# Minibinder design against 5-formyltetrahydrofolate cyclo-ligase

Target, from Barnesiella: MLDKRQIRQEIKHRKQGITPDERERLSRQICRAIESLPGFERVVHLMLYHALPDEVDTRPLLSKWARDKQLYLPIVDGDDLIVAPYAEGAMKQGAFHIWEPTGTTAIDPARLEWIVVPGVAFDRQMNRLGRGKGFYDRLLQQTPARKIGICYGLQLVDEIPTEPHDMKMDLIVTENDIIYKNDEIWH

Starting binder: MLTYDEKLKLVVDSIDSFIETSSNDEELEDEFDKAAETGDYDKIFELYEEIEKQGYKLPKWLL

Computed backbone of the complex, before any changes:
């Protein structure tokens, strides 16, 4: 079994083969898979993440899903992530096209229905390996939202070492697979 | 010439490599993780500049 550092290094190596075109294609496949989940049409309060260039690209989802849903993104408050509403017109025009909320107020994470969660790796026991400081784990503990991990198939590993208080995903979606917690059917 | 996304990827990979191999700087690692998780990419570029001041050099083929 690899330790967390070894897993991060292995995944970094595997990702070197993903071109921008392949990222776009795989991200669209994952988008369609999420849209096919039971309950997607009814979900109103949905949290996404800020995609780094080597992550599944959620930027197109912000534009597409904001028309029918209230979307949210994380922002920092001290040592924690808090939930901020996303509005497409609230993006600041700048050299780097960085999203900056204007007039927005953090909301209670308990209001979220679904949260789409990034990670470095996932396993079939629904564990998530993040970047290390537990920011997402602390946020996930504050919400009853269904926790949907998304990643490329190459980010699935056999086993992730776990810590007390690590949060499990309810669902993991890749371009090739939808993995359910305890083989339960998603409703 | 590299796109913005390509530059950001190189910078993120470089900071990751520095943290994994060279750094005992918990504050740098914490600031990097926060910036990455919240999409504060200006902060990420700023952190990279701090690493360069410490003598870390990107391979020239990345520039």
């Amino acid at each position: 079994m690899l330790d967390k550092r070894q897993i991060r290094q292995e995944i970094k190596h595997r990702k070197q083969g993903i071109t921008p075109d392949e990222r776009e294609r795989l991200s669209r496949q994952i988008c369609r898979a999420i849209e096919s989940l039971p309950g997607f049409e009814r979900v109103v309060h949905l949290m996404l993440y800020h995609a780094l260039p080597d992550e599944v690209d959620t930027r197109p989802l912000l534009s597409k899903w904001a028309r029918d849903k209230q979307l949210y993104l994380p922002i920092v408050d001290g040592d924690d992530l808090i939930v901020a509403p996303y509005a497409e017109g609230a993006m600041k025009q700048g050299a780097f096209h960085i999203w900056e909320p204007t007039g927005t107020t953090a909301i209670d994470p308990a209001r979220l229905e679904w949260i789409v969660v990034p990670g470095v790796a996932f396993d079939r026991q629904m564990n998530r390996l993040g970047r290390g400081k537990g920011f997402y784990d602390r946020l996930l503990q504050q919400t009853p939202a269904r926790k949907i991990g998304i990643c490329y198939g190459l980010q699935l590993v056999d086993e992730i070492p776990t810590e007390p208080h690590d949060m499990k995903m309810d669902l993991i979606v890749t371009e090739n697979d939808i993995i359910y917690k305890n083989d339960e059917i998603w409703h | 010439m590299l796109t913005y996304d390509e530059k950001l990827k190189l910078v993120v990979d470089s900071i990751d490599s520095f943290i994994e191999t060279s750094s005992n700087d918990e504050e740098l690692e914490d600031e990097f993780d926060k910036a990455a998780e919240t999409g504060d990419y200006d902060k990420i570029f700023e952190l990279y500049e701090e690493i360069e001041k410490q003598g870390y050099k990107l391979p020239k083929w990345l520039l």

All structures and outcomes here were computed, and no affinity was measured.

## 1. D16A and T38Y

Binder Asp16 (helix 1) and Thr38 (helix 2) had no assignable partners, as the starting design could not be placed reliably on the target. The predicted binding call was a loss. Removing an acid and adding an aromatic ring left the placement uncertain.

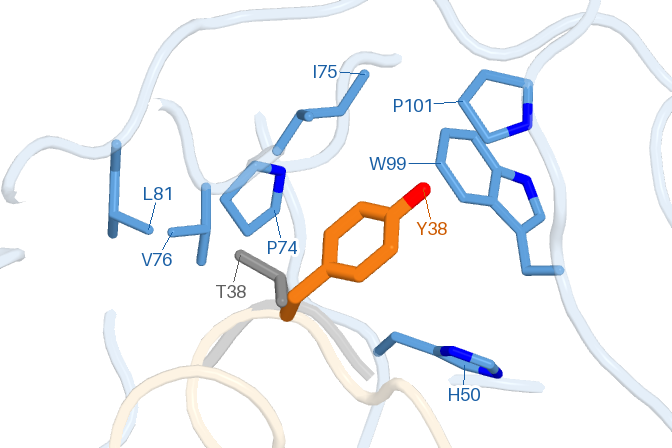
T38Y near target Pro74, Ile75 and Val76, with the old side chain gray, the new one orange and target residues blue. Here and below, any dashes link polar atoms that lie close in one sampled model; the discussion ignores those that don't recur across predictions.

## 2. D5S and D13K

Two binder acids on helix 1, neither with known contacts, became serine and lysine. Predictions placed the pair below the incumbent, still the starting design. The more positive helix found no dependable docking position.

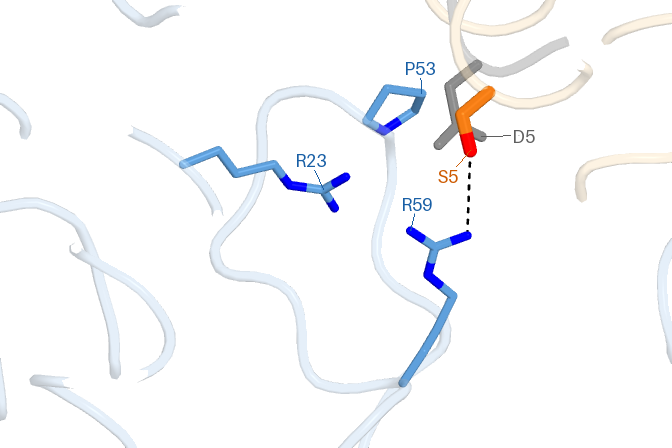
D5S with target Arg23, Pro53 and Arg59.

## 3. D13G and Y41M

Binder Asp13 and Tyr41 (helix 3) likewise lacked established partners. The variant was expected to bind more loosely. Glycine can destabilize a helix, but the docking remained too uncertain to suggest a cause.

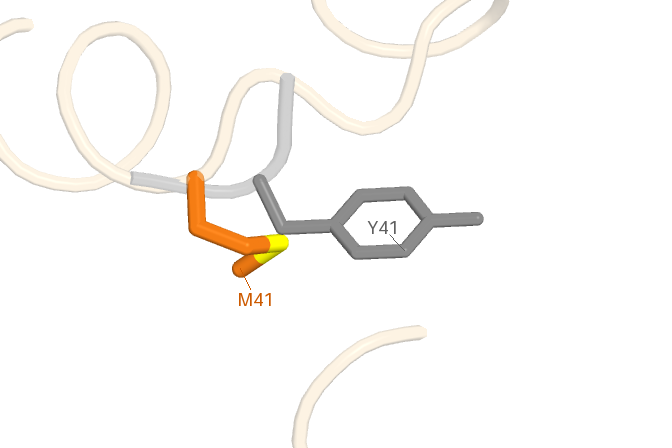
Y41M, with the old binder overlaid on the new pose and no target residue near enough to draw.

## 4. K9A, E20Y and G39S

Binder Lys9 and Glu20 lay on helix 1 and Gly39 in a loop, all without defined contacts. The computed call was a loss, and no trustworthy interface emerged to explain it.

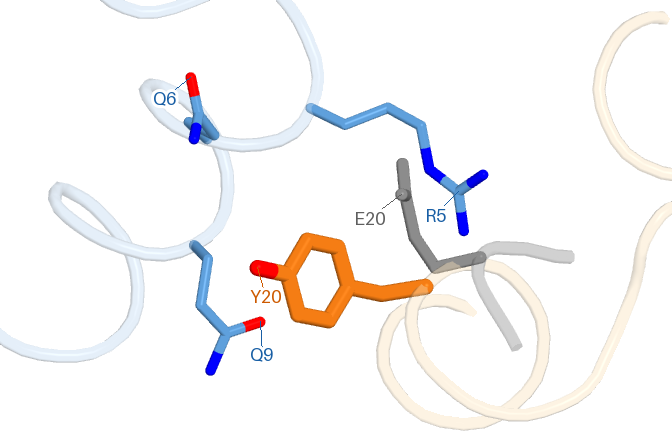
E20Y with target Arg5, Gln6 and Gln9.

## 5. D5K, D16E and E37Q

These mutations reversed, lengthened and neutralized binder acids, respectively, on helices 1 and 2. None had a known partner. The set was predicted to fall below the incumbent, and its placement stayed unresolved.

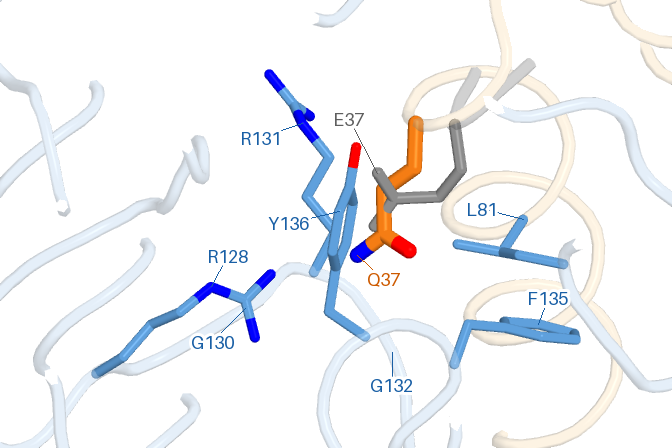
E37Q with target Leu81, Arg131, Phe135 and Tyr136.

## 6. L8R, K9R and E29Y

Binder Leu8, Lys9 and Glu29 (helix 2) had no identifiable contacts either. Modelled binding was looser. Two arginines and a tyrosine produced no credible complex to interpret.

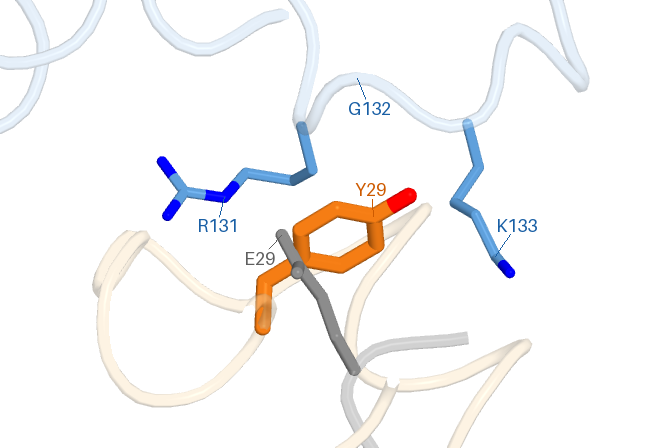
E29Y with target Arg131, Gly132 and Lys133.

## 7. D5Q, D30H and D33E

Three binder aspartates changed, one on helix 1 and two on helix 2, with their partners unknown. The prediction was a loss, again without a settled binding mode.

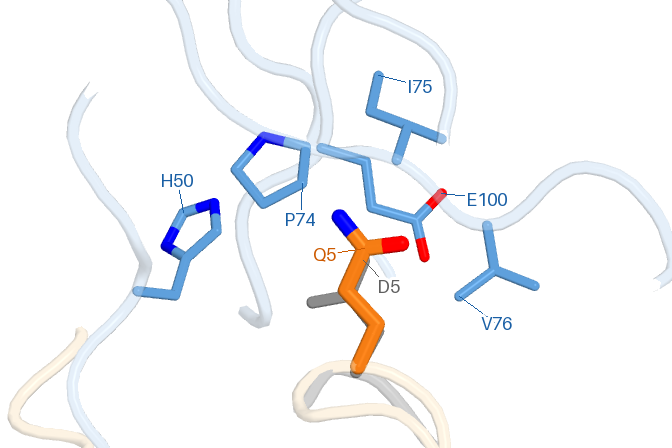
D5Q near target His50, Pro74 and Val76, with the old binder overlaid on the new pose.

## 8. T38I

Binder Thr38, without defined contacts, traded its hydroxyl for more hydrocarbon while staying β-branched. Predictions put T38I far above the incumbent, and it was carried forward.

The binder now docked convincingly, with Ile38 against target strand residues Pro74, Ile75 and Val76. This lone mutation probably supplied a hydrophobic anchor. Tyrosine had not done so alongside D16A, hinting that shape mattered too.

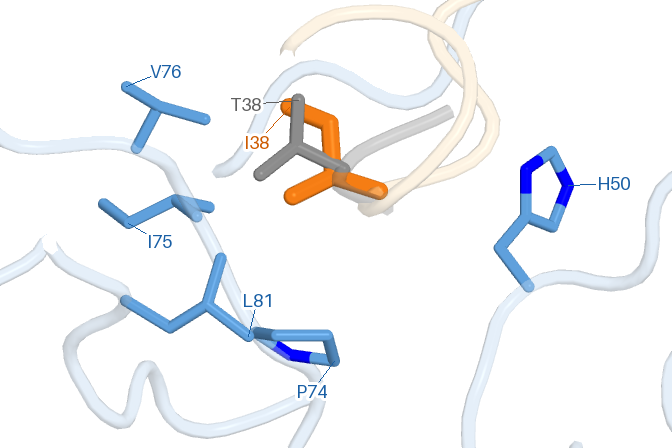
T38I with target Pro74, Ile75 and Val76.

## 9. V12I, D16E and D33F

Binder Val12 grazed target Pro53, Asp16 formed a salt bridge with target Arg131, and Asp33 paired with target Arg131 and Lys133. The variant was predicted to bind more tightly and became the incumbent.

Ile12 sat more fully against target Pro53, Glu16 reached target Lys12, and Phe33 lay along target Lys133. Binder Asp5 and Glu37 gained salt bridges to target Arg23 and Arg131, respectively, while binder Tyr4 left target His97. Added nonpolar contact and redistributed charge pairs may have helped, though no mutation was isolated.

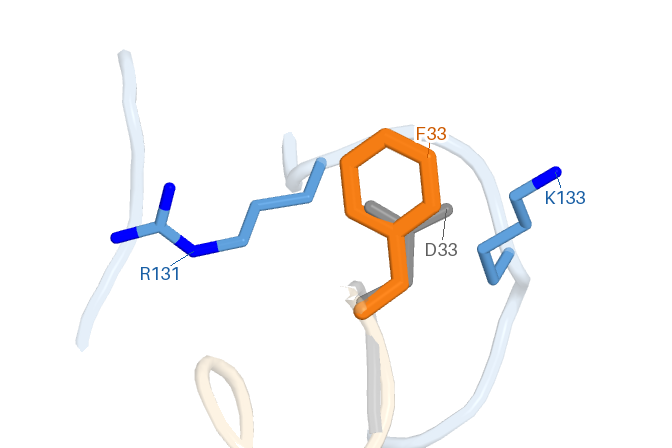
D33F with target Arg131 and Lys133.

## 10. E29Q and E37V

Binder Glu29 paired with target Lys133. Binder Glu37 bridged to target Arg131 and touched Leu81, Phe135 and Tyr136. The computed call was a large loss.

Gln29 only brushed target Lys133, and Val37 retained just target Leu81. Binder Ile38 lost target Pro74, binder Gly39 and Tyr41 lost target His50, and binder Asp13 approached the like-charged target Asp54. New contacts from binder Glu16 and Ala36 evidently did not compensate. The lost Lys133 pairing, or a branched valine disturbing the neighboring anchor, could have been responsible.

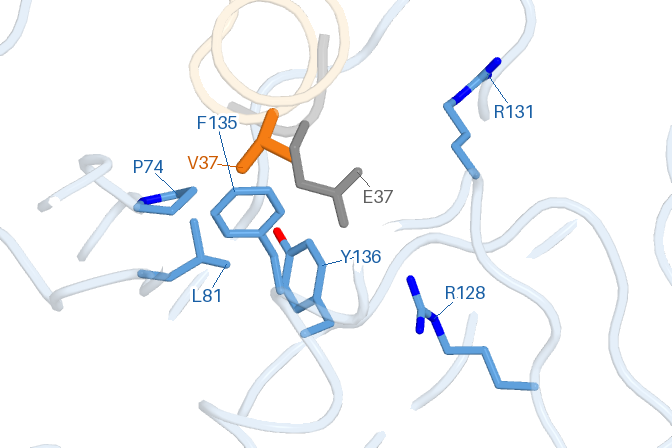
E37V with target Leu81, Arg131, Phe135 and Tyr136.

## 11. K34N and I38F

Binder Lys34 lay against target Val76 and Phe135, hydrogen-bonded to the Gly78 backbone and paired with Asp79. Binder Ile38 covered target Pro74 through Val76. The pair was predicted to land far below the incumbent.

Asn34 kept only target Phe135. Phe38 left target Pro74 and Ile75, touching Val76, Leu81, Phe135 and Tyr136. Binder Ile12 and Phe33 also lost contacts, although new polar links formed elsewhere. Asparagine was probably too short to replace lysine, and the ring may have displaced the anchor, but the effects were not separated.

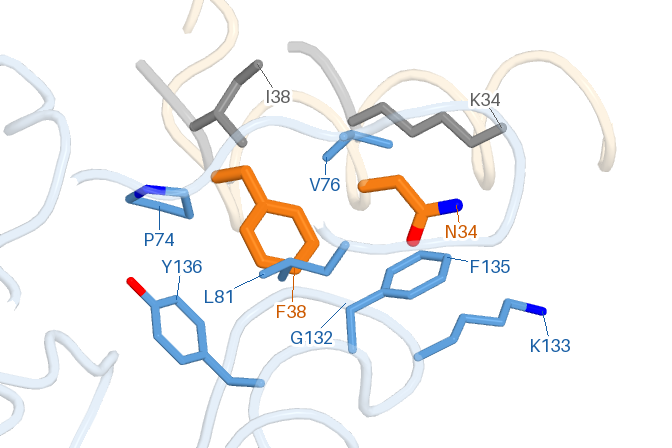
I38F and K34N with target Pro74, Val76, Leu81 and Phe135.

## 12. K9Q and E37A

Binder Lys9 rested on target Pro53, while Glu37 held its salt bridge to target Arg131 and its contacts with Leu81, Phe135 and Tyr136. Modelled binding was tighter, and both mutations were kept.

Gln9 touched target Pro53 and Asp54 and hydrogen-bonded to the Asp54 backbone. Binder Ile12 moved from target Pro53 to Leu52, binder Asp5 reached Pro53, and binder Asp13 paired with target Lys12. Ala37 kept only target Leu81, so the Glu37 salt bridge was dispensable here. Small, helix-friendly alanine may have fitted better than valine, though the glutamine could equally explain the gain.

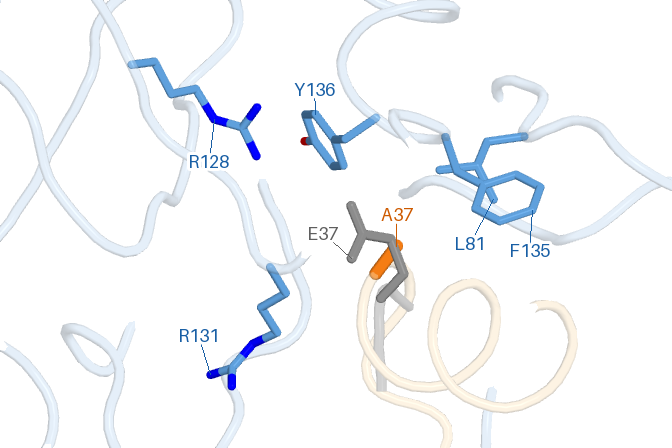
E37A with target Leu81, Arg131, Phe135 and Tyr136.

## 13. D30N and Y56F

Binder Asp30 paired with target Lys133 and touched Phe135, whereas binder loop residue Tyr56 had no lasting contact. The predicted call was essentially no change, so the incumbent stayed.

Asn30 kept target Phe135 but lost the salt bridge, Phe56 remained off the interface, and binder Phe33 lost target Gly132. Binder Glu26 and Glu29, also partners of target Lys133, may have made that bridge redundant.

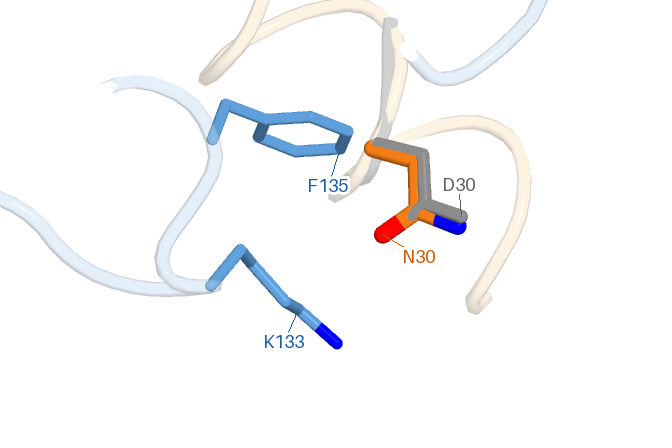
D30N with target Lys133 and Phe135.

## 14. E20T, K34Y and A36Y

Binder Glu20 skimmed target Gln9, and Ala36 skimmed target Leu52 and Arg131. Binder Lys34 engaged target Val76, Gly78, Asp79 and Phe135. Predictions placed the set far below the incumbent.

The binder could no longer be positioned reliably. Losing the lysine's polar contacts would fit round 11 as well, but crowding by either tyrosine was also plausible, and E20T could not be excluded.

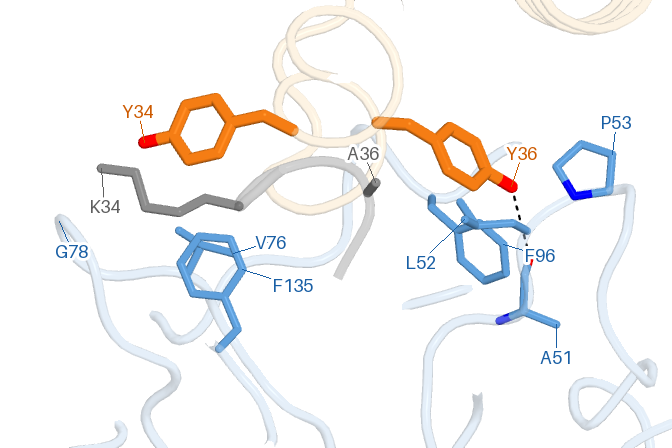
K34Y and A36Y with target Leu52, Val76, Gly78 and Phe135.

## 15. D30N and W61Y

Binder Asp30 contacted target Lys133 and Phe135, while binder loop residue Trp61 had no regular partner. The variant was expected to bind about as well as the incumbent and was not adopted. Asn30 again retained only target Phe135, and Tyr61 stayed uninvolved, suggesting that neither change mattered much.

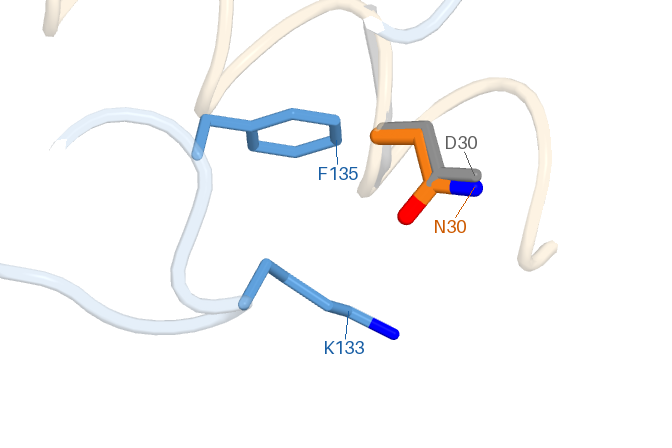
D30N beside target Lys133 and Phe135.

## 16. L28F, D30N and E50Q

Binder Asp30 had the same two partners, while Leu28 (helix 2) and Glu50 (helix 3) had no persistent ones. The computed call was roughly unchanged, and the incumbent remained. Phe28 and Gln50 gained no steady contacts, and Asn30 kept target Phe135, further evidence that the charge at position 30 was optional.

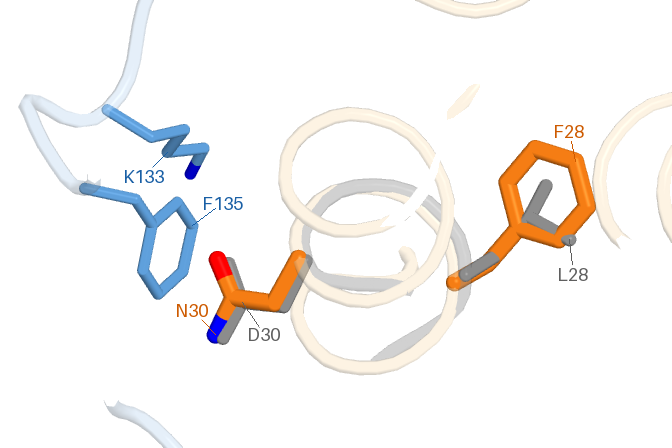
D30N and L28F, with target Lys133 and Phe135.

## What the target wants

The best design came from round 12 and carried K9Q, V12I, D16E, D33F, E37A and T38I. Its interface was modelled with confidence, and it was predicted to bind far better than the start.

Final binder: MLTYDEKLQLVIDSIESFIETSSNDEELEDEFFKAAAIGDYDKIFELYEEIEKQGYKLPKWLL

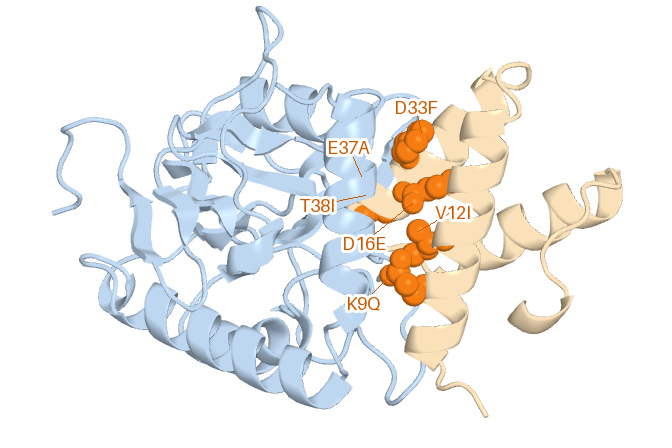
The final complex, with the target pale blue, the binder pale orange and side chains that differ from the start as orange spheres.

The predictions favored, most clearly, isoleucine at binder position 38 against target Pro74, Ile75 and Val76. Nearby, they favored a long, positive Lys34 reaching target Gly78 and Asp79, a small Ala37 by target Leu81, and an aromatic Phe33 across target Arg131 through Lys133 and Phe135. These three preferences rested on combined mutations.

The target's His50 to Asp54 loop took nonpolar contacts from binder Leu8, Ile12 and Tyr41, and hydrogen bonds from binder Gln9, Tyr41 and the Gly39 backbone. Acids suited the surrounding positive charges: binder Asp5 met target Arg23 and Arg59, Asp13 and Glu16 met target Lys12, Glu16 also met target Arg131, and Glu26, Glu29 and Asp30 met target Lys133.

Asparagine at binder position 30 was tolerated, as were the changes tried at 28, 50, 56 and 61. The predictions disfavored combinations that put an aromatic ring at 38, replaced Lys34, enlarged Ala36, or joined Val37 with a neutralized Glu29.